# Substitutions in a minibinder against an immunity protein 35 domain-containing protein

The target was an immunity protein 35 domain-containing protein, or one domain of it: MVSKDEAVVSAAEFLKKVAHPDRAESVVMLPETAIEFTYGWTVCFDFKEHIETGDFTQAPFSAVIVVPHDRSAAHFAPTFPPTEEYMALQASGNWPPRKAPPRSPCPSIPPESTRCT

The starting binder was: QLFYYKLYREFMLYILRMYKAEGDEESLRLYEELKDLLNNAKSEEEKVEVFFRFLVKNMSAEKFYDKAYEFLEEYDALQFFNVIEDMYLKYSQ

Modelled complex:
């Protein structure tokens, strides 16, 4: 099992050595955002330039790092589904899903048809 | 929170990068206008609203569909075309 402190260190190394090697000095980890799931941790980062200016154009394109408990490679959370759902799919061995259509725009209403999802 | 916010947020950044890269006077004006709208929004919901209203106002339907397709193809997210289209149509009224 990976501890919170280990997850933050692993995410930082991924960001500085793999994802953003040319911007390593701009990477700021946000350990207060760390969340533990069955599959592993999620932790956010930001760039100094965004923190200092508040300018959305300086924000990282993808900001959530996943650090699996099984110590497989840290990686960005995918664009979709929501991070909580992604972590659940990984924990249950159902990632990636088959190429299903996107969920309904009203996700609080259960689908009643075999064509909904 | 919006179910598709990560998708919309990445599209916002894609469009900003597009205007900056185009670099002509009109594109740079649109870049600054969109940047200011997004920086002044107080919530994720407001960001999404101001973004799609901006696109409807400032982009032909043809350009919108071309750029949405390019974004979704680049990020392996073409299955979400209807999600992006539905938002554009929502603010086209």
């Amino acid at each position: 099992m990976v501890s919170k402190d280990e997850a933050v260190v692993s995410a930082a190394e991924f960001l500085k050595k793999v994802a953003h090697p040319d911007r390593a000095e701009s990477v700021v980890m946000l350990p207060e955002t760390a969340i533990e799931f069955t599959y592993g941790w999620t932790v956010c980062f930001d760039f100094k330039e965004h923190i200092e200016t508040g300018d959305f154009t300086q924000a990282p394109f993808s900001a959530v790092i996943v650090v699996p408990h099984d110590r497989s490679a840290a990686h960005f959370a995918p664009t979709f589904p929501p991070t909580e759902e992604y972590m659940a799919l990984q924990a249950s061995g159902n990632w990636p899903p088959r190429k299903a259509p996107p969920r309904s725009p009203c996700p609080s209403i259960p689908p009643e048809s075999t064509r909904c999802t | 929170q919006l179910f598709y916010y990560k998708l919309y947020r990445e599209f916002m950044l894609y469009i900003l990068r597009m205007y900056k890269a185009e670099g002509d006077e009109e594109s740079l004006r649109l870049y600054e206008e969109l940047k200011d709208l997004l920086n002044n929004a107080k919530s994720e919901e407001e960001k999404v609203e101001v973004f799609f209203r901006f696109l409807v106002k400032n982009m032909s339907a043809e350009k919108f569909y071309d750029k949405a397709y390019e974004f979704l193809e680049e990020y392996d997210a073409l299955q979400f075309f209807n999600v992006i289209e539905d938002m554009y149509l929502k603010y086209s009224q």

Every effect described here rests on a structure prediction model's rating of the interface, so structures and outcomes alike were computed, not measured.

## Arginine 9 to phenylalanine

In the binder's first helix, Arg9 lay against target Phe56 and hydrogen-bonded to the target backbone at Pro60 and Phe61. Phenylalanine here sharply reduced predicted binding. The variant could not be placed reliably, perhaps because an aromatic ring cannot supply those bonds.

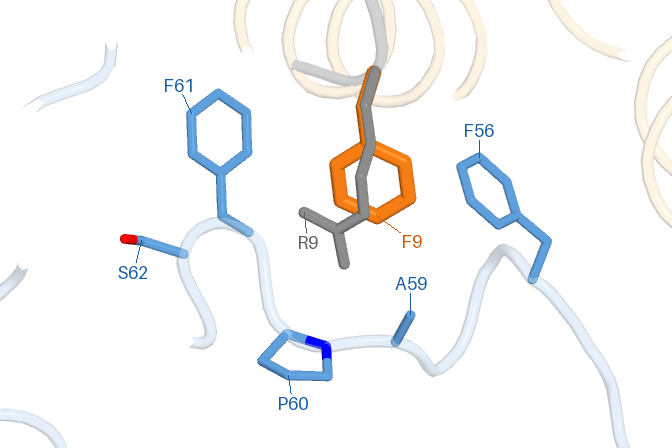
Arginine 9 (gray) to phenylalanine (orange), overlaid on the earlier pose, with target Phe56, Pro60 and Phe61 in blue. Here and below, any dashes link polar atoms that lie close in one sampled model; the description keeps to bonds found in a majority of the models.

## Arginine 9 to valine, tyrosine 75 to glutamine

This variant changed the same arginine along with Tyr75, which touched target Phe61 from the fourth helix. Predicted binding was reduced. The binder shifted, with Val9 still against target Phe56 and Gln75 against Phe61. Losing arginine's backbone bonds was a plausible cause, though neither substitution was isolated.

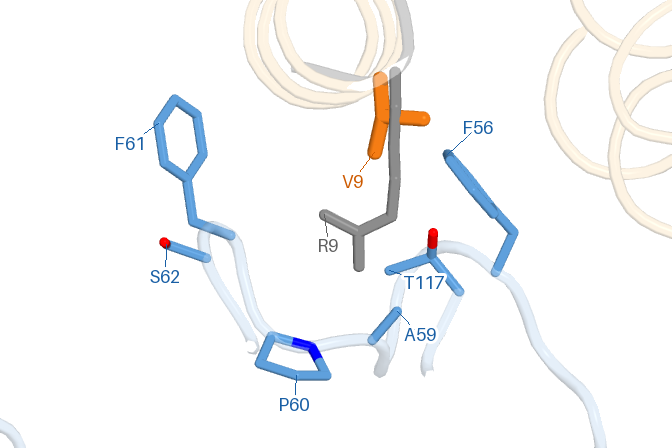
Arginine 9 to valine, beside target Phe56, Pro60 and Phe61.

## Tyrosine 75 to asparagine

Next, the tyrosine against target Phe61 was changed alone, to asparagine. Predicted binding improved, and this became the running best. Asn75 touched the same ring, so the contacts did not explain the gain; a smaller side chain may have fitted more easily.

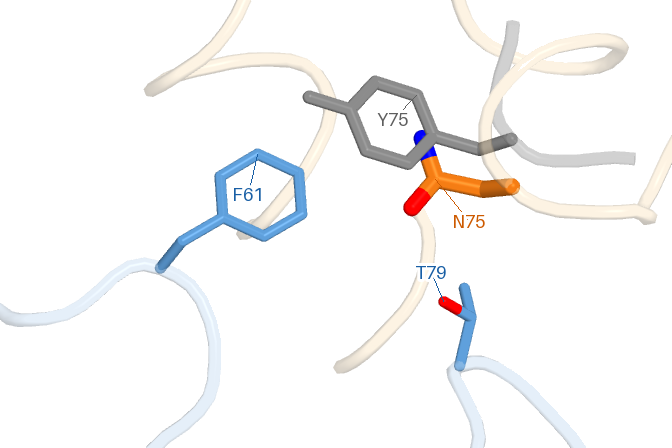
Tyrosine 75 to asparagine, near target Phe61 and Thr79.

## Phenylalanine 3 to histidine, phenylalanine 80 to tyrosine

In the binder's loops, Phe3 touched target Phe80 and Pro82, while the binder's own Phe80 met its target namesake. Replacing them with histidine and tyrosine was predicted to be advantageous, and both were carried forward. His3 added target Pro105 and Tyr80 added target Pro101. Either could have supplied the benefit.

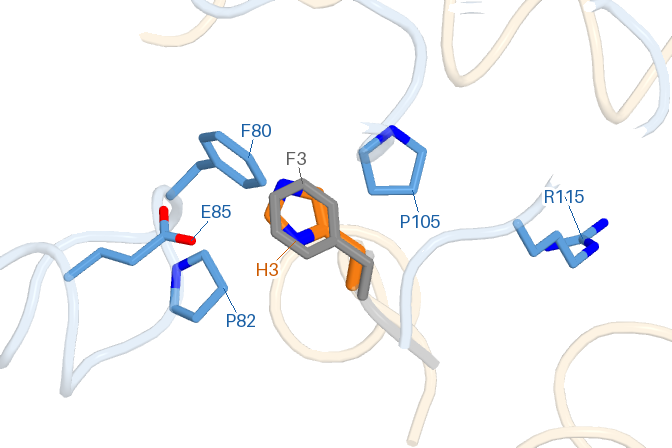
Phenylalanine 3 to histidine, with target Phe80, Pro82 and Pro105.

## Asparagine 39 to histidine, tyrosine 80 to phenylalanine

Asn39, in the second helix, hydrogen-bonded to target Asp55 and the Phe56 backbone; Tyr80 touched target Phe80 and Pro101. Changing both greatly reduced predicted binding. His39 bonded to the backbone of target Gly54 instead, and binder Phe80 lacked the proline contact. Losing asparagine's bonds may have mattered, but the effects could not be separated.

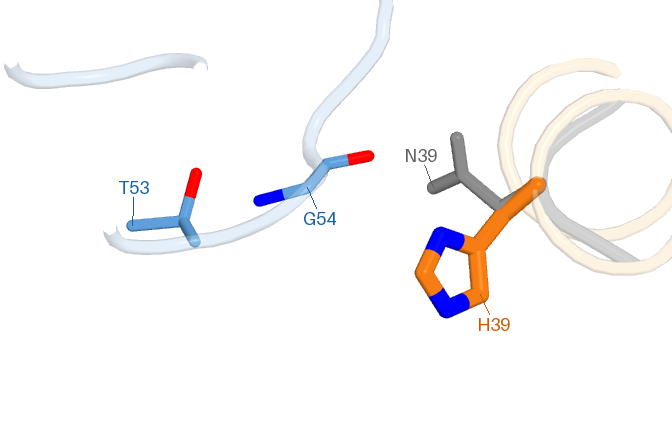
Asparagine 39 to histidine, by target Thr53 and Gly54.

## Tyrosine 14 to tryptophan

Tyr14, in the first helix, only grazed target Phe61. With tryptophan, predicted binding was essentially unchanged, and the running best stood. The larger ring also just brushed that residue, suggesting a peripheral position.

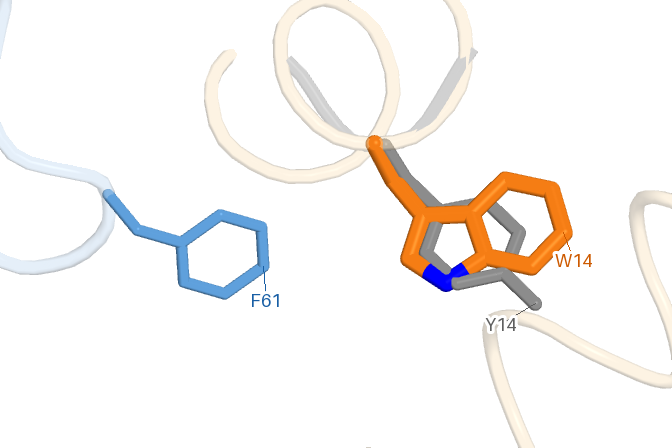
Tyrosine 14 to tryptophan, near target Phe61.

## Leucine 7 to methionine

On the same helix, Leu7 rested on target Thr79. Methionine was predicted to be tolerated, but was not kept. It held that contact while its neighbours rearranged, as one might expect of a similarly sized hydrophobic residue.

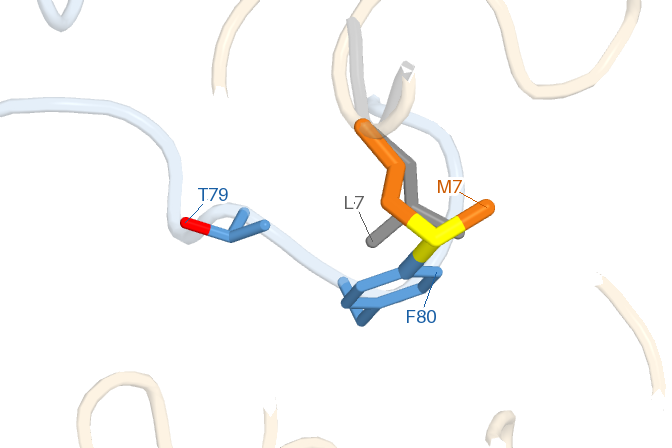
Leucine 7 to methionine, with target Thr79 and Phe80.

## Lysine 6 to arginine

Next door, Lys6 touched target Thr79 and hydrogen-bonded to Thr83 and the backbone of Pro78 and Pro81. Arginine was predicted to be severely damaging. The Pro81 bond disappeared, and binder Phe71 and Asn75 left target Phe61. The charge was the same, so the bulkier tip probably fitted poorly.

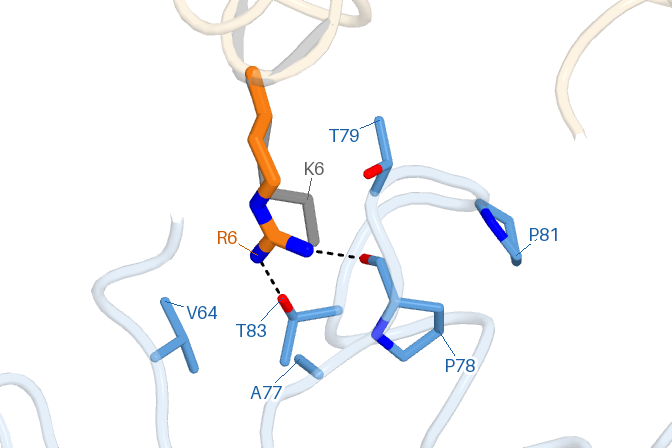
Lysine 6 to arginine, among target Pro78, Pro81 and Thr83.

## Lysine 6 to arginine, glutamine 79 to phenylalanine

The same substitution was paired with phenylalanine at binder Gln79, a loop residue touching target Ala100. Predicted binding was reduced. In a shifted pose, Phe79 met target Pro101, and Arg6 again lacked the bond to target Pro81. Arginine was the likelier burden, given its effect alone.

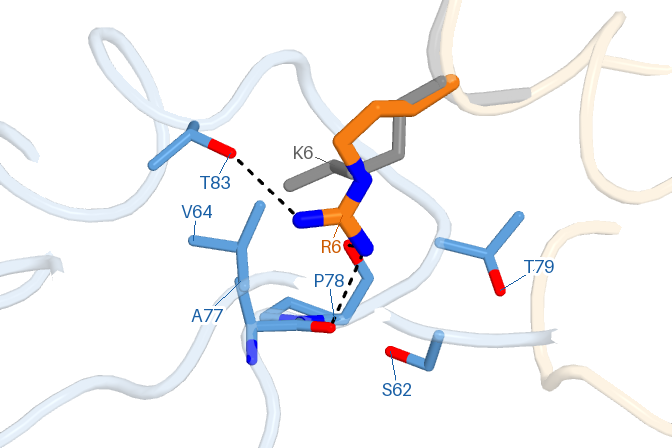
Lysine 6 to arginine, with target Pro78, Thr79 and Thr83.

## Glutamate 10 to methionine

From the first helix, Glu10 lay against target Phe61 and Thr79, hydrogen-bonding to the threonine. Methionine reduced predicted binding steeply. It touched both residues but made no such bond, which suggested that packing alone was insufficient here.

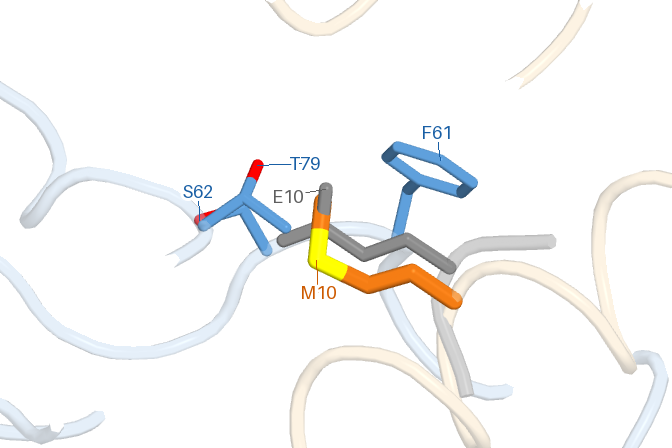
Glutamate 10 to methionine, beside target Phe61 and Thr79.

## Asparagine 75 to aspartate

Asn75, against target Phe61, was exchanged for its charged counterpart. This was predicted to be damaging. Asp75 left the ring and only skimmed target Thr79 and Phe80, perhaps because a carboxylate is costly to bury beside an aromatic face.

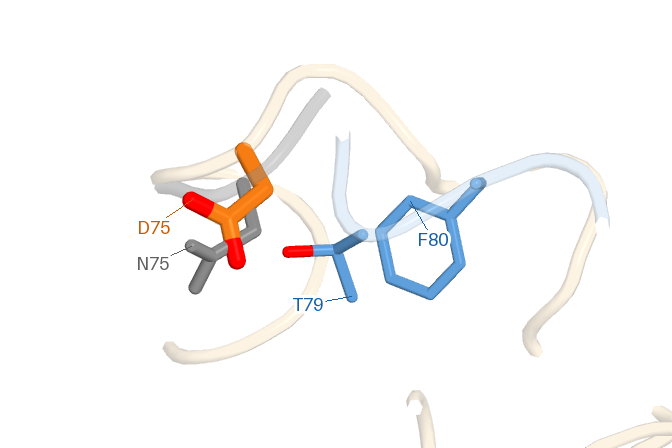
Asparagine 75 to aspartate, near target Thr79 and Phe80.

## Arginine 17 to glycine

Farther along the first helix, Arg17 also touched target Phe61. Removing its side chain left predicted binding about unchanged, and the running best stayed. Gly17 made no consistent contact, so the arginine apparently contributed little.

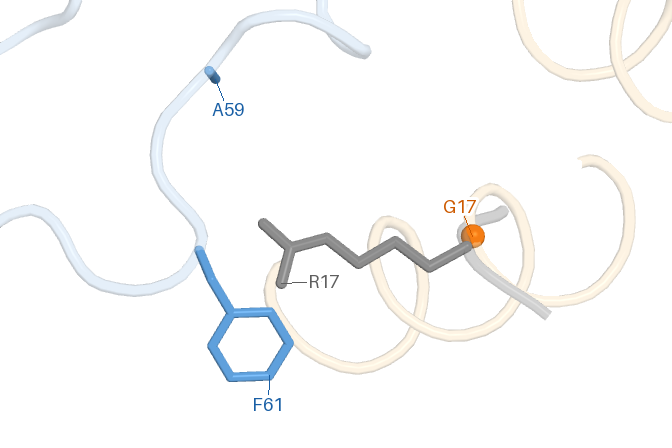
Arginine 17 to glycine, by target Ala59 and Phe61.

## Glutamate 10 to asparagine

Here an amide replaced the glutamate that touched target Phe61 and bonded to Thr79. Predicted binding was greatly reduced. Asn10 kept those contacts, leaving no clear explanation. Binder Lys6 lost its bond to target Pro81, but that had also happened with the tolerated Met7. Possibly the shorter side chain bonded with poorer geometry.

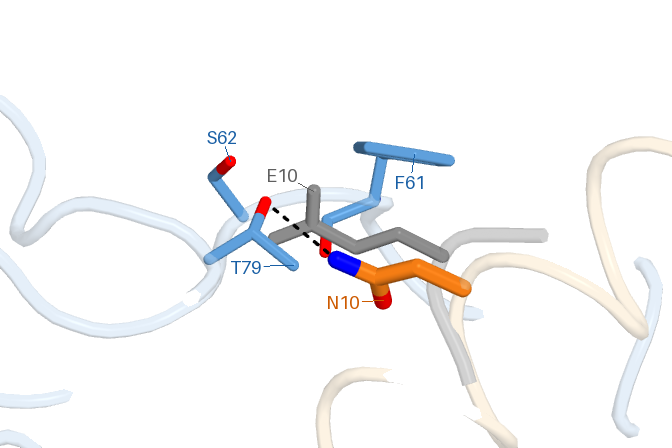
Glutamate 10 to asparagine, with target Phe61, Ser62 and Thr79.

## Arginine 9 to methionine

Methionine took the place of the arginine that spanned target Phe56 and the Pro60 and Phe61 backbone. It was predicted to be highly damaging. Met9 retained only the Phe56 contact, and the binder shifted, again pointing to a need for hydrogen bonding.

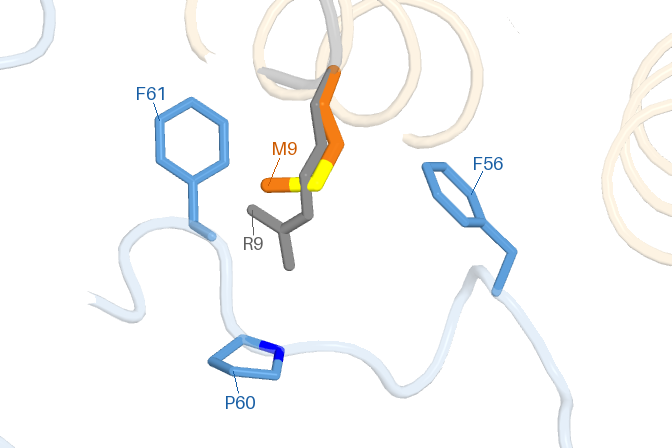
Arginine 9 to methionine, near target Phe56, Pro60 and Phe61.

## Arginine 9 to lysine, asparagine 75 to tyrosine

This variant put lysine at that backbone-binding position and returned tyrosine to the site against target Phe61. Predicted binding was sharply reduced. The pose moved, and Lys9 bonded to target Pro60 but not Phe61. Tyr75 still touched Phe61, but had already fared worse than asparagine, so both substitutions may have contributed.

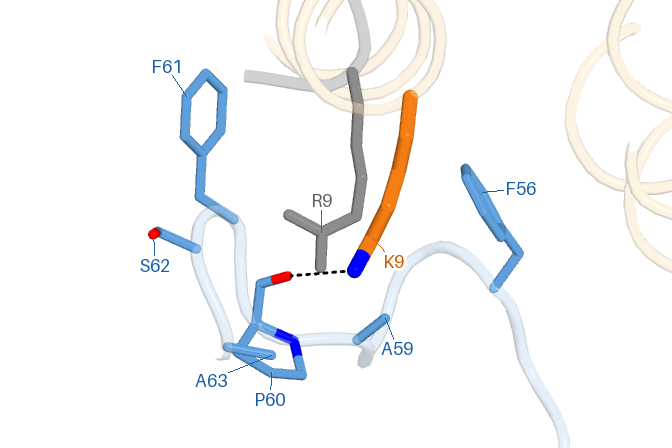
Arginine 9 to lysine, beside target Phe56, Pro60 and Phe61.

## Tyrosine 80 to glycine

The binder's loop residue Tyr80 leaned on target Phe80 and Pro101. Glycine improved predicted binding and joined the running best. Gly80 scarcely reached target Phe80, but binder Tyr4 gained target Pro82, and Lys6 traded target Thr79 and Pro81 for Val64 and the Ala77 backbone. A smaller, more flexible residue may have let the binder settle differently.

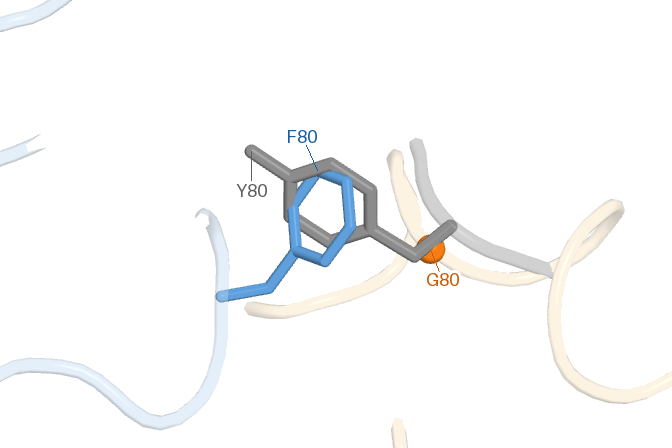
Binder tyrosine 80 to glycine, next to target Phe80.

## Leucine 16 to glutamate

Leu16, in the first helix, contacted target Phe56 and Thr57. Glutamate was predicted to be tolerated, though it was not adopted. It made only glancing contact with them, while binder Lys35 gained a salt bridge to target Asp55 that may have compensated.

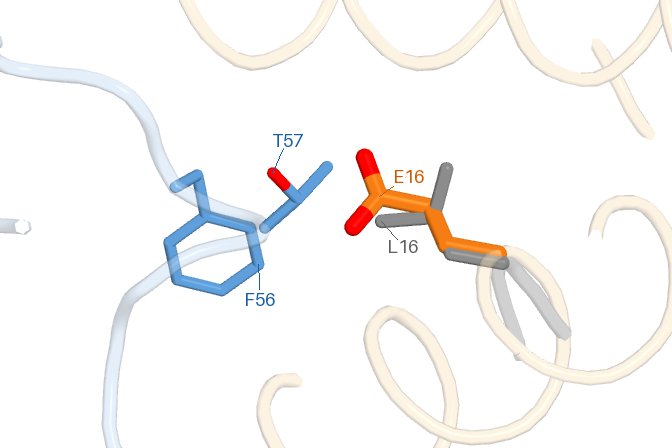
Leucine 16 to glutamate, with target Phe56 and Thr57.

## Glutamate 10 to lysine

This substitution reversed the charge beside target Phe61 and Thr79. Predicted binding was effectively unchanged, and glutamate stayed. In a shifted pose, Lys10 kept both contacts and hydrogen-bonded to target Ser62 as well as Thr79. Reach and a polar tip therefore seemed more important than charge.

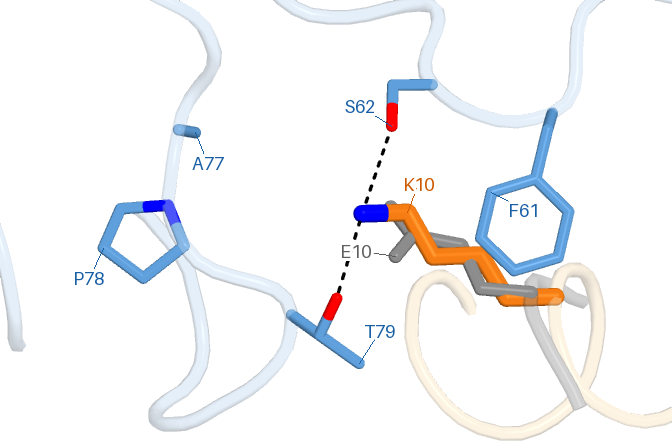
Glutamate 10 to lysine, among target Phe61, Ser62 and Thr79.

## Arginine 9 to lysine, glutamate 10 to glutamine

These neighbours bonded, respectively, to the target's Pro60 and Phe61 backbone and to its Thr79. Changing them together was predicted to be tolerated, without displacing the running best. Lys9 stayed on target Phe56 and bonded to the Thr117 backbone. Gln10 bonded to target Ser62, Thr79 and the Phe61 backbone, perhaps taking over part of arginine's role.

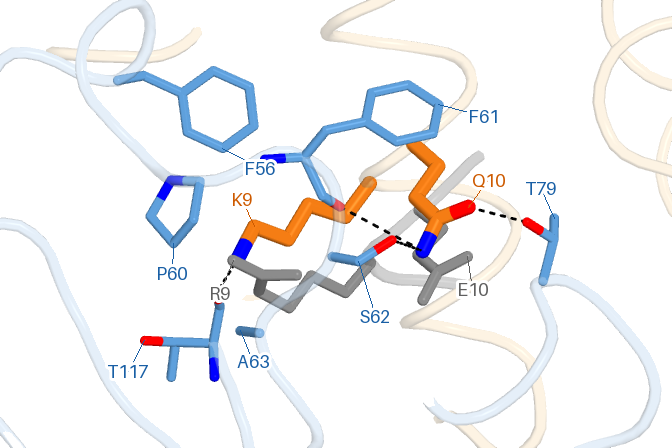
Arginine 9 to lysine and glutamate 10 to glutamine, with target Phe56, Phe61, Ser62, Thr79 and Thr117.

## The overall best and what the predictions favored

The best design carried phenylalanine 3 to histidine, tyrosine 75 to asparagine and, by way of tyrosine, phenylalanine 80 to glycine. Its predicted binding was greatly improved over the start, and its interface was modelled with confidence.

Its sequence was: QLHYYKLYREFMLYILRMYKAEGDEESLRLYEELKDLLNNAKSEEEKVEVFFRFLVKNMSAEKFYDKAYEFLEENDALQGFNVIEDMYLKYSQ

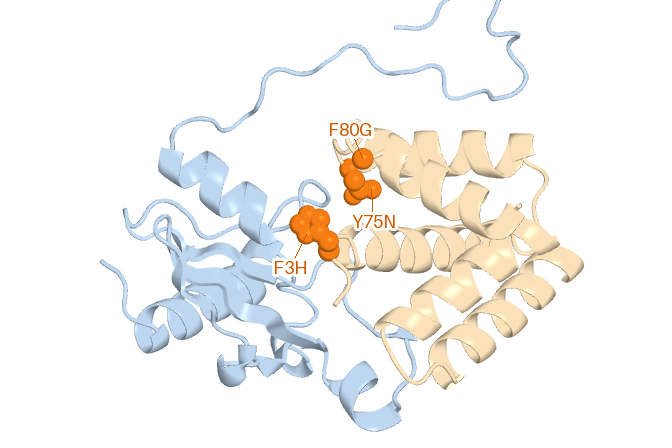
The final complex, with the target pale blue, the binder pale orange and side chains that differ from the start as orange spheres.

So what did this target want? The predictions favored a first helix that hydrogen-bonded to the target's loops while covering its Phe56 and Phe61. On the binder, that meant lysine rather than arginine at 6, and arginine at 9, where lysine was tolerated only in a variant also carrying Gln10 and Gly80. Position 10 suited a long polar side chain of either charge, although lysine and glutamine were tried only after Gly80 arrived.

Around that core, the predictions favored neutral asparagine at 75 and glycine at 80. His3, bonded to target Glu85 in the final model, and Asn39, bonded to target Asp55, had support only from paired substitutions. Positions 7, 14, 16 and 17 each accepted the replacement tried. The choices to avoid were hydrophobic residues at 9, nonpolar or shorter ones at 10, and aspartate or tyrosine at 75.